Side-chain substitutions in a minibinder against peptidoglycan-associated protein

An arginine projects from a helix of the bacterial peptidoglycan-associated protein, offering a long aliphatic stem to pack against and a charged tip to pair with. Around it lies a largely helical surface of aromatic, aliphatic and charged side chains, the site addressed here by a 75-residue minibinder. Nothing is measured in the laboratory: every structure is a prediction, and every effect is judged from a computed assessment of the interface.

The target sequence, which may be one domain of the protein, is: MLCLVTALVATGCRGCLKDSPLGRWFGKSPDSVSGPGGLESSVLPEPIRGQTPQEIPELKRIYFEFDSAELLEPAKEQLRENAQWLKANPGVHVQIEGHCDERGTPEYNYALGQRRADAARMFLVREGVEPGRLHTISYGAERPDDPGHDEMAWAKNRRVQFLVYGGQ

The starting binder is: DSAVEEAEREFREALFEVRLEASDSLFEFYRELRRRSPDLAKELARLYAEAEKRLNRFFDRVEERGLARIRARAR

Computed backbone of the complex, before any changes:
């Protein structure tokens, strides 16, 4: 069933995309999404708008292999621990930031970062965290943790970070 | 009660596998588009990111309704 949607889009039918169920499924018409970059930022709920989120030691980062958004077992174990904390601290809202190393185009890294952030979000929801508390954003390769140009730096940059809103 | 909690957990796990497959398929489509037409993929990166978010919101609603049914049967 899942493959049906993928197969329709993968056939490369440009006219089909315009008039297809995928066009409706992706929301507004193309001419209504022309705003400057604002769709990459989470639209935060009113109670937390204007707050600056902060990283906390209890919500540790997870890491990825090159060109991958797959959650490996160490990342899953860390996400289970993060989920335990979030369930013990109800009402806390989280910004889930996707990041990439420098290789690739900025646009591709933005997309990969979003996929990584959403993969982490899906896993936290699986663990019982309320979806409305979890807000994804991608920075692509724009905010390296280590600006170096070797595997040690790149491994640190292929990550998802978790920032908490409303410290009190 | 623990039977309801177990049913909810089982439902979330099953739904997660479906969510993961759907999101992986969407991302693999984007990656294939990039291989075939890098310029078009560059232009469509933001559309992909929005689609990924909307797919997540769709599954959030499916989860909400499924959990509500599980809880209603327990009452």
């Amino acid at each position: 069933m899942l493959c049906l949607v993928t197969a329709l889009v993968a056939t490369g039918c440009r006219g089909c995309l315009k008039d297809s169920p995928l066009g409706r499924w992706f929301g507004k018409s193309p001419d209504s999404v022309s705003g400057p970059g604002g769709l990459e930022s989470s639209v935060l709920p009113e109670p937390i708008r204007g707050q600056t989120p902060q990283e906390i030691p209890e919500l540790k980062r997870i890491y990825f292999e090159f060109d991958s958004a797959e959650l490996l077992e160490p990342a899953k174990e860390q996400l289970r621990e993060n989920a335990q904390w979030l369930k013990a601290n109800p009402g806390v809202h989280v910004q889930i930031e996707g990041h990439c190393d420098e290789r690739g185009t900025p646009e591709y890294n933005y997309a990969l970062g979003q996929r990584r952030a959403d993969a982490a979000r899906m896993f936290l929801v699986r663990e019982g965290v309320e979806p409305g508390r979890l807000h994804t954003i991608s920075y692509g390769a724009e905010r390296p943790d280590d600006p170096g140009h070797d595997e040690m730096a790149w491994a640190k940059n292929r990550r998802v970070q978790f920032l908490v809103y409303g410290g009190q | 009660d623990s039977a309801v909690e177990e049913a909810e957990r089982e439902f979330r796990e099953a739904l997660f596998e479906v969510r993961l497959e759907a999101s992986d398929s969407l991302f693999e489509f984007y990656r294939e588009l990039r291989r075939r037409s890098p310029d078009l993929a560059k232009e469509l990166a933001r559309l992909y990111a929005e689609a990924e978010k909307r797919l997540n919101r769709f599954f959030d609603r499916v989860e909400e309704r499924g959990l509500a049914r599980i809880r209603a049967r327990a009452r």

Two binder helices face the target. The first runs from target Arg126 and Met122 past the central arginine, Arg115, to Tyr108, and the second returns from target Glu107 toward Asp118 and Arg121. Each mutant is made from, and compared with, the parent sequence, meaning the best design up to that point.

1. Lys42Arg, in the binder's second helix, has an essentially neutral predicted effect, and the parent sequence stays. Lysine and arginine both pack against target Glu107, and both present a flexible, positively charged chain to this acidic residue. The binder shifts and its Arg31 loses a hydrogen bond to target Tyr108, with no evident net cost.

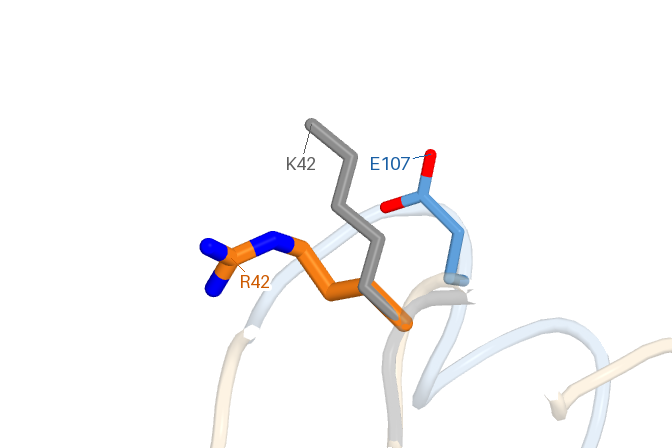
Lys42Arg beside target Glu107, with the old binder laid onto the new pose; the old side chain is gray, the new one orange and target residues blue. Throughout, dashed lines are the polar contacts of just the one model drawn; some don't hold up in repeat predictions, and the text doesn't count them.

2. Glu63Asp scores below the parent sequence and is dropped. Either acid, far along the second helix, only grazes target Val125 and Pro131. Elsewhere, binder Glu13 gains a salt bridge to target Arg126, while binder Arg31 loses its hydrogen bond to target Tyr108 and binder Glu52 its salt bridge to target Arg115. The local contacts do not explain why shortening this side chain matters.

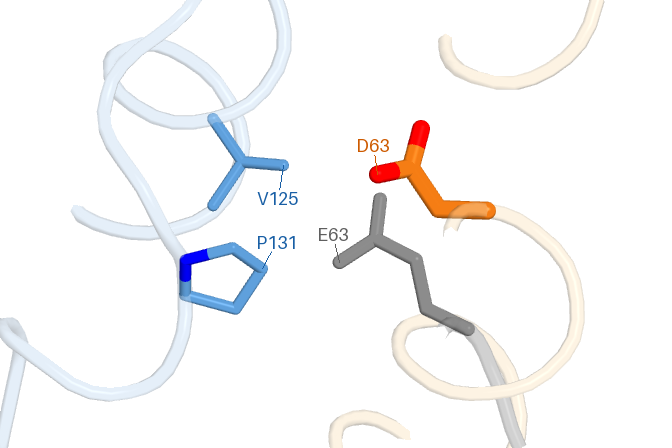
Glu63Asp with target Val125 and Pro131.

3. Tyr48Trp with Lys53Ser makes the binder far less likely to bind, by the model, and neither is kept. In the parent sequence these second-helix residues rest on target Ala111 and Gln114, respectively. The mutant cannot be placed with confidence, so its contacts are unknown. The larger indole may fit poorly against the target helix, or serine may be too short to replace lysine's packing, but the two effects cannot be separated.

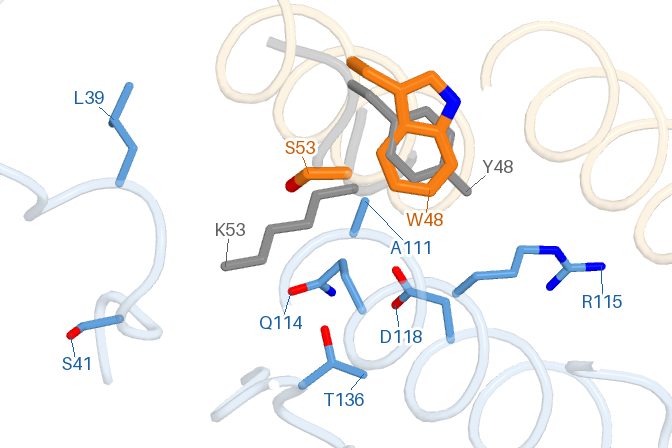
Tyr48Trp and Lys53Ser laid onto the earlier design's pose, with target residues including Ala111, Gln114, Arg115 and Asp118.

4. Ala49Arg brings a large predicted loss and is discarded. The alanine, in the second helix, packs on target Tyr110 and Gln114, whereas arginine merely brushes target Gly35, Pro36 and Tyr110. The binder moves, and although its Arg31 and Phe58 find new packing, its Glu52 loses target Arg115 and Asp118 and its Lys53 loses target Gln114. A long, charged side chain appears poorly accommodated where the methyl group sat.

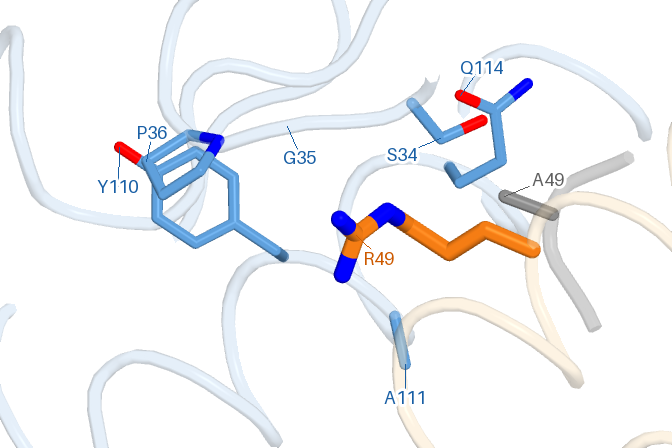
Ala49Arg with target Ser34, Gly35, Pro36, Tyr110, Ala111 and Gln114.

5. For Phe27Tyr, in the first helix, the predicted effect is strongly negative, and phenylalanine is retained. Its ring lies against target Leu112 and Arg115. Tyrosine keeps the arginine contact and hydrogen-bonds to target Tyr108, but leaves the leucine. In the shifted pose, binder Ser23 and Lys53 gain hydrogen bonds, while binder Arg31 loses its bond to target Tyr108 and binder Asn56 its packing on target Asp118. New polar contacts seem a poor exchange for seating a nonpolar ring on the leucine.

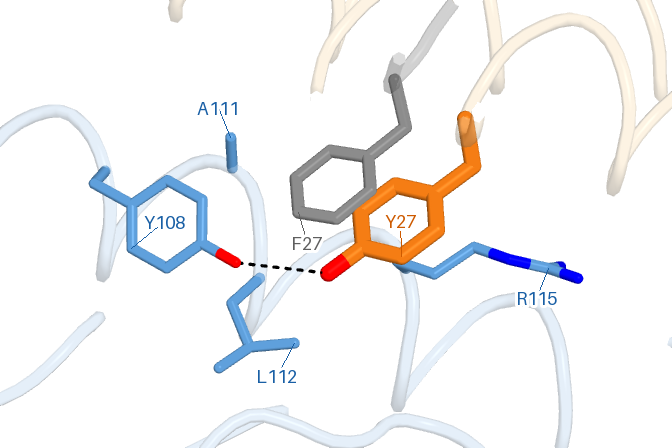
Phe27Tyr with target Tyr108, Ala111, Leu112 and Arg115.

6. Ala49Gly scores far below the parent sequence, which again stands. Without the methyl group, packing on target Tyr110 and Gln114 dwindles to a faint touch on the glutamine. The binder shifts, and its Asn56 no longer packs on target Asp118. Glycine also favors a helix much less than alanine does, so the penalty may reflect a looser backbone as well as the missing surface.

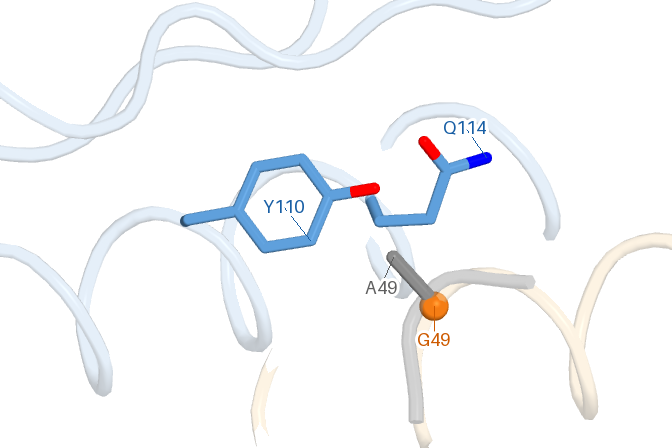
Ala49Gly with target Tyr110 and Gln114.

7. Glu13Asp with Phe16Tyr gives a predicted gain, and this mutant becomes the parent sequence. Both positions lie early in the first helix. Glu13 scarcely reaches target Arg126, but the shorter aspartate forms a salt bridge with it. Tyr16 preserves phenylalanine's packing on target Met122, Phe123 and Arg126, and binder Lys53 gains a hydrogen bond to the backbone of target Thr136. A better-placed charge beside an intact aromatic contact is a plausible explanation, though neither substitution is tested alone.

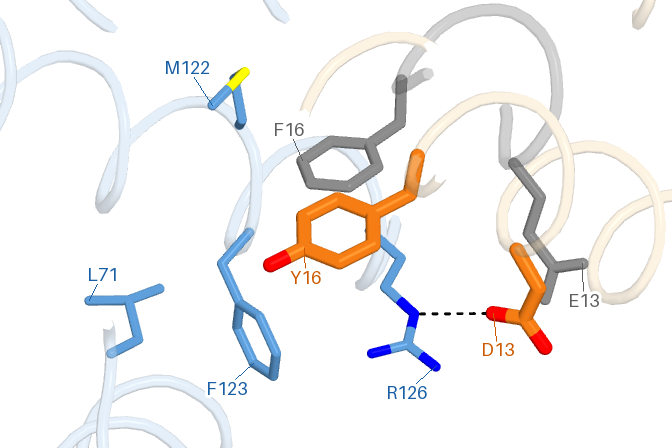
Glu13Asp and Phe16Tyr with target Leu71, Met122, Phe123 and Arg126.

8. With Glu32Arg and Arg34Leu, both in the first helix, the binder is much less likely to bind, by the model, and the pair is set aside. Position 32 has no consistent target contact with either charge, and Leu34 packs on target Tyr108 as the arginine did. The pose nevertheless changes: binder Ser23, Phe27 and Arg31 gain contacts, while binder Ala49 leaves target Tyr110 and Gln114 and binder Glu52 stops packing on target Asp118. Contacts at the substituted positions do not account for the loss, and neither substitution can be singled out.

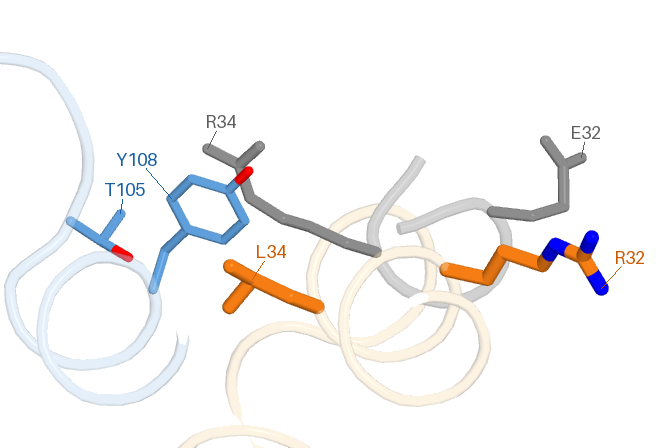
Glu32Arg and Arg34Leu with target Thr105 and Tyr108.

9. Phe27His with Leu44Met produces a large predicted loss and is not carried forward. Binder Phe27 now spans target Tyr108, Leu112 and Arg115, of which the smaller, more polar histidine retains only the arginine. In the second helix, Leu44 packs on target Phe26, while methionine finds no lasting partner. The binder shifts, and its Arg12, Ser23 and Tyr30 lose packing along the first helix. The result agrees with a need for a nonpolar ring at position 27, although Leu44Met may contribute.

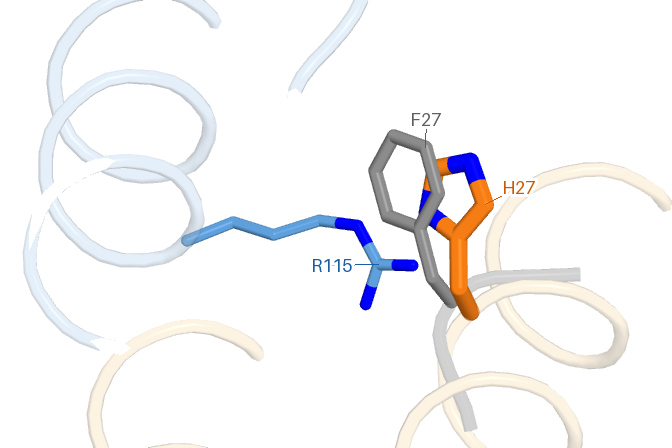
Phe27His beside target Arg115, with the old binder laid onto the new pose.

10. The combination of Arg31Lys and Leu47Glu scores below the parent sequence and is rejected. In the first helix, Arg31 forms a salt bridge with target Asp67, whereas lysine instead packs on target Tyr108. In the second, Leu47 lies against target Leu22, Trp25 and Phe26, and glutamate keeps none of these contacts. The pose shifts, bringing binder Phe27 onto target Ala111. A carboxylate suits such nonpolar neighbors poorly, but this mutant alone cannot divide the cost between the substitutions.

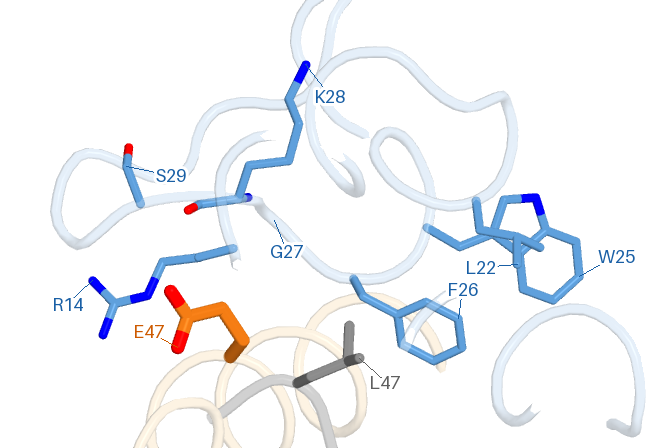
Leu47Glu with target residues including Leu22, Trp25 and Phe26.

11. Ala49Met scores about level with the parent sequence, so alanine stays. Methionine maintains the packing on target Tyr110 and Gln114 and adds target Ala111. Binder Ser23 gains a hydrogen bond to target Arg115, while binder Lys53 loses its packing on target Gln114. Size alone therefore seems an unlikely explanation for the arginine result. Taken together, the three substitutions at position 49 suggest a preference for an uncharged, helix-favoring side chain, with no reward for extra bulk.

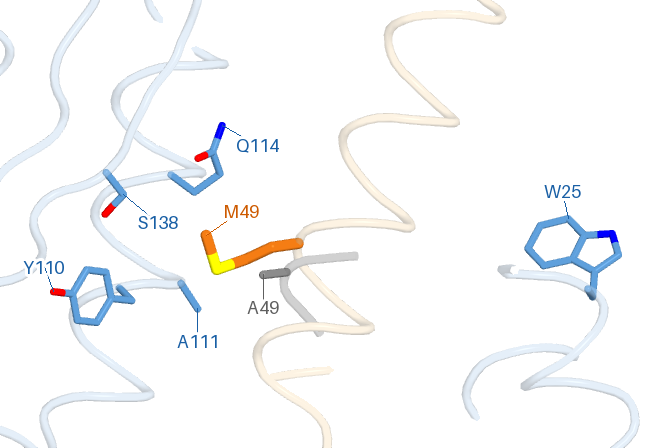
Ala49Met with target Trp25, Tyr110, Ala111, Gln114 and Ser138.

12. The predicted effect of Tyr16Asp is strongly negative, and tyrosine is kept. Its ring covers target Met122, Phe123 and Arg126, and with aspartate in its place the model finds no reliable arrangement of the complex. An acid might seem a natural partner for the arginine, but it offers little surface to the methionine and phenylalanine. Since both Phe and Tyr pack here, a broad ring is probably what this patch requires.

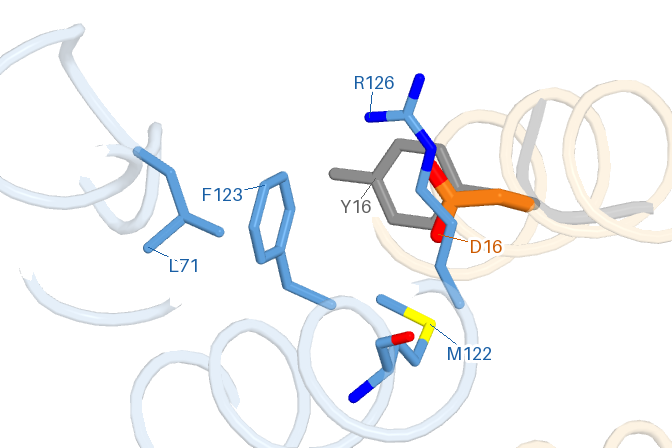
Tyr16Asp laid onto the earlier design's pose, with target Leu71, Met122, Phe123 and Arg126.

13. Ala41Ser makes the binder more likely to bind, by the model, and the mutant becomes the parent sequence. The alanine, near the start of the second helix, has no persistent target contact. Serine packs against target Glu107 and hydrogen-bonds to it, as a small hydroxyl donor beside a carboxylate readily can. The binder resettles, its Phe27 reaching target Ala111 and its Arg34 bonding to target Thr105, while its Ala49 and Lys53 give up their packing around target Gln114. Firmer attachment at this end of the site apparently outweighs those losses.

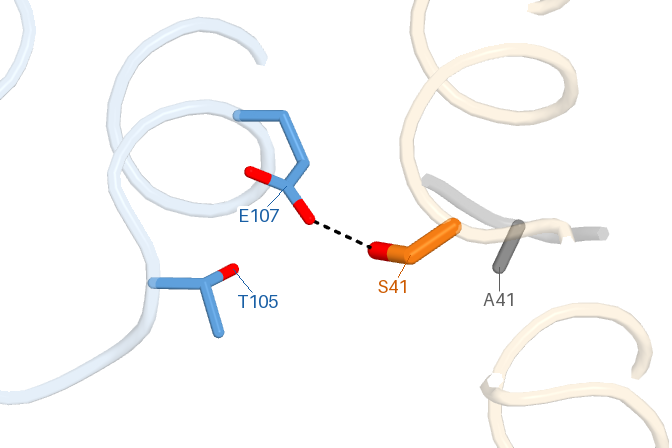
Ala41Ser with target Thr105 and Glu107, the old binder laid onto the new pose.

14. Arg31Lys alone yields neither a clear predicted gain nor a loss, and arginine remains. In the parent sequence it forms a salt bridge and a backbone hydrogen bond with target Asp67, and both bonds to and packs on target Tyr108. Lysine, in a shifted pose, keeps only the packing, so this elaborate polar network appears dispensable. The result points toward Leu47Glu as the costlier substitution in mutant 10, although the parent sequence has changed since then.

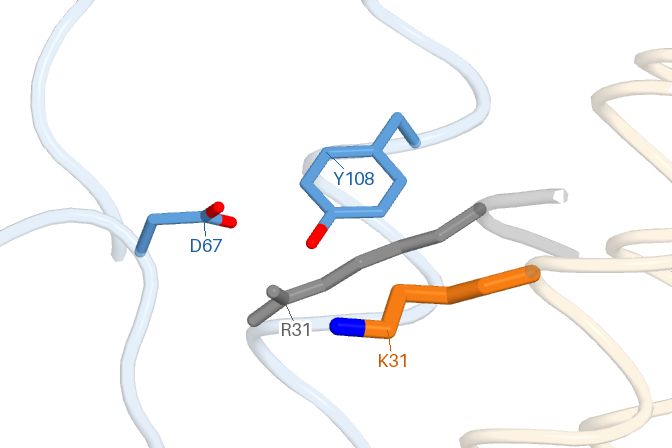
Arg31Lys with target Asp67 and Tyr108.

15. Asp24Asn with Arg34Leu is about as likely to bind as the parent sequence, by the model, and is not adopted. At position 24 in the first helix, the salt bridge to target Arg115 becomes a hydrogen bond from the neutral amide. Leucine loses Arg34's bond to target Thr105 and only skims target Tyr108, and as the pose shifts binder Ser41 parts from target Glu107. The contacts do not explain why these losses cost so little. Leu34 is tolerated in this setting, which casts some suspicion on Glu32Arg in mutant 8 without isolating it.

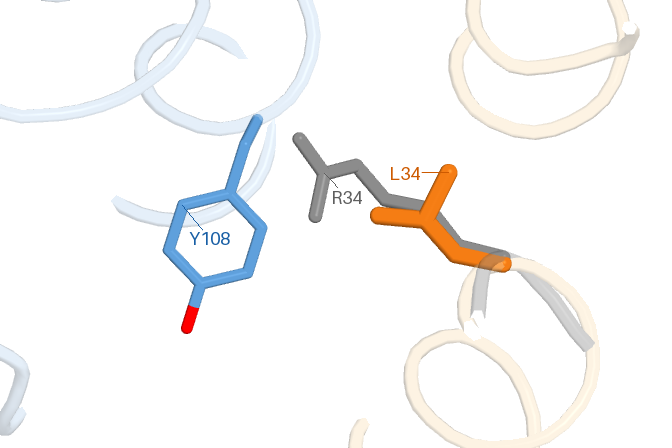
Arg34Leu beside target Tyr108, with the old binder laid onto the new pose.

The best design overall is mutant 13, which carries Glu13Asp, Phe16Tyr and Ala41Ser. It scores above the starting binder, and its interface is predicted with confidence.

Its sequence is: DSAVEEAEREFRDALYEVRLEASDSLFEFYRELRRRSPDLSKELARLYAEAEKRLNRFFDRVEERGLARIRARAR

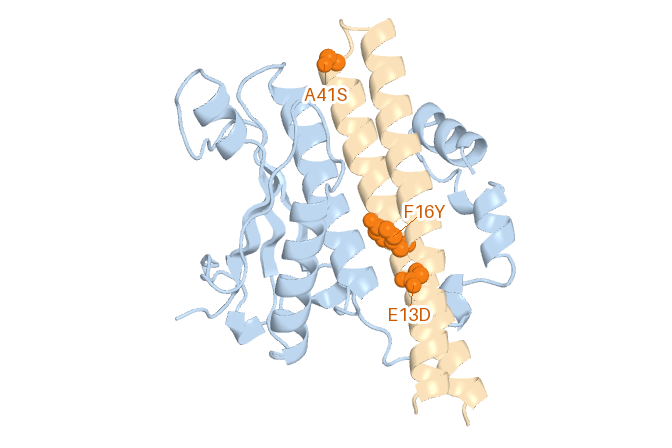
The final complex, with the target pale blue, the binder pale orange and the side chains that differ from the start as orange spheres.

The predictions favor a binder built around two aromatic contacts on its first helix: Tyr or Phe at position 16 against target Met122, Phe123 and Arg126, and Phe at position 27 against target Tyr108, Ala111, Leu112 and Arg115. Binder Tyr30 and Tyr48 add packing around target Ala111, though neither is varied alone. Short polar side chains suit the ends of the site, with Ser41 facing target Glu107 and Asp13, introduced together with Tyr16, facing target Arg126. Binder Asp24 and Asp60 pair with target Arg115 and Arg121, but the charge at 24 appears negotiable, and either Lys or Arg serves at 31 and 42. Position 49 accepts Ala or Met. The model disfavors an acid at 16, a more polar ring at 27, Gly or Arg at 49, Asp at 63 and, less certainly, an acid at 47. On this target, preserving the aromatic packing is expected to matter more than accumulating hydrogen bonds.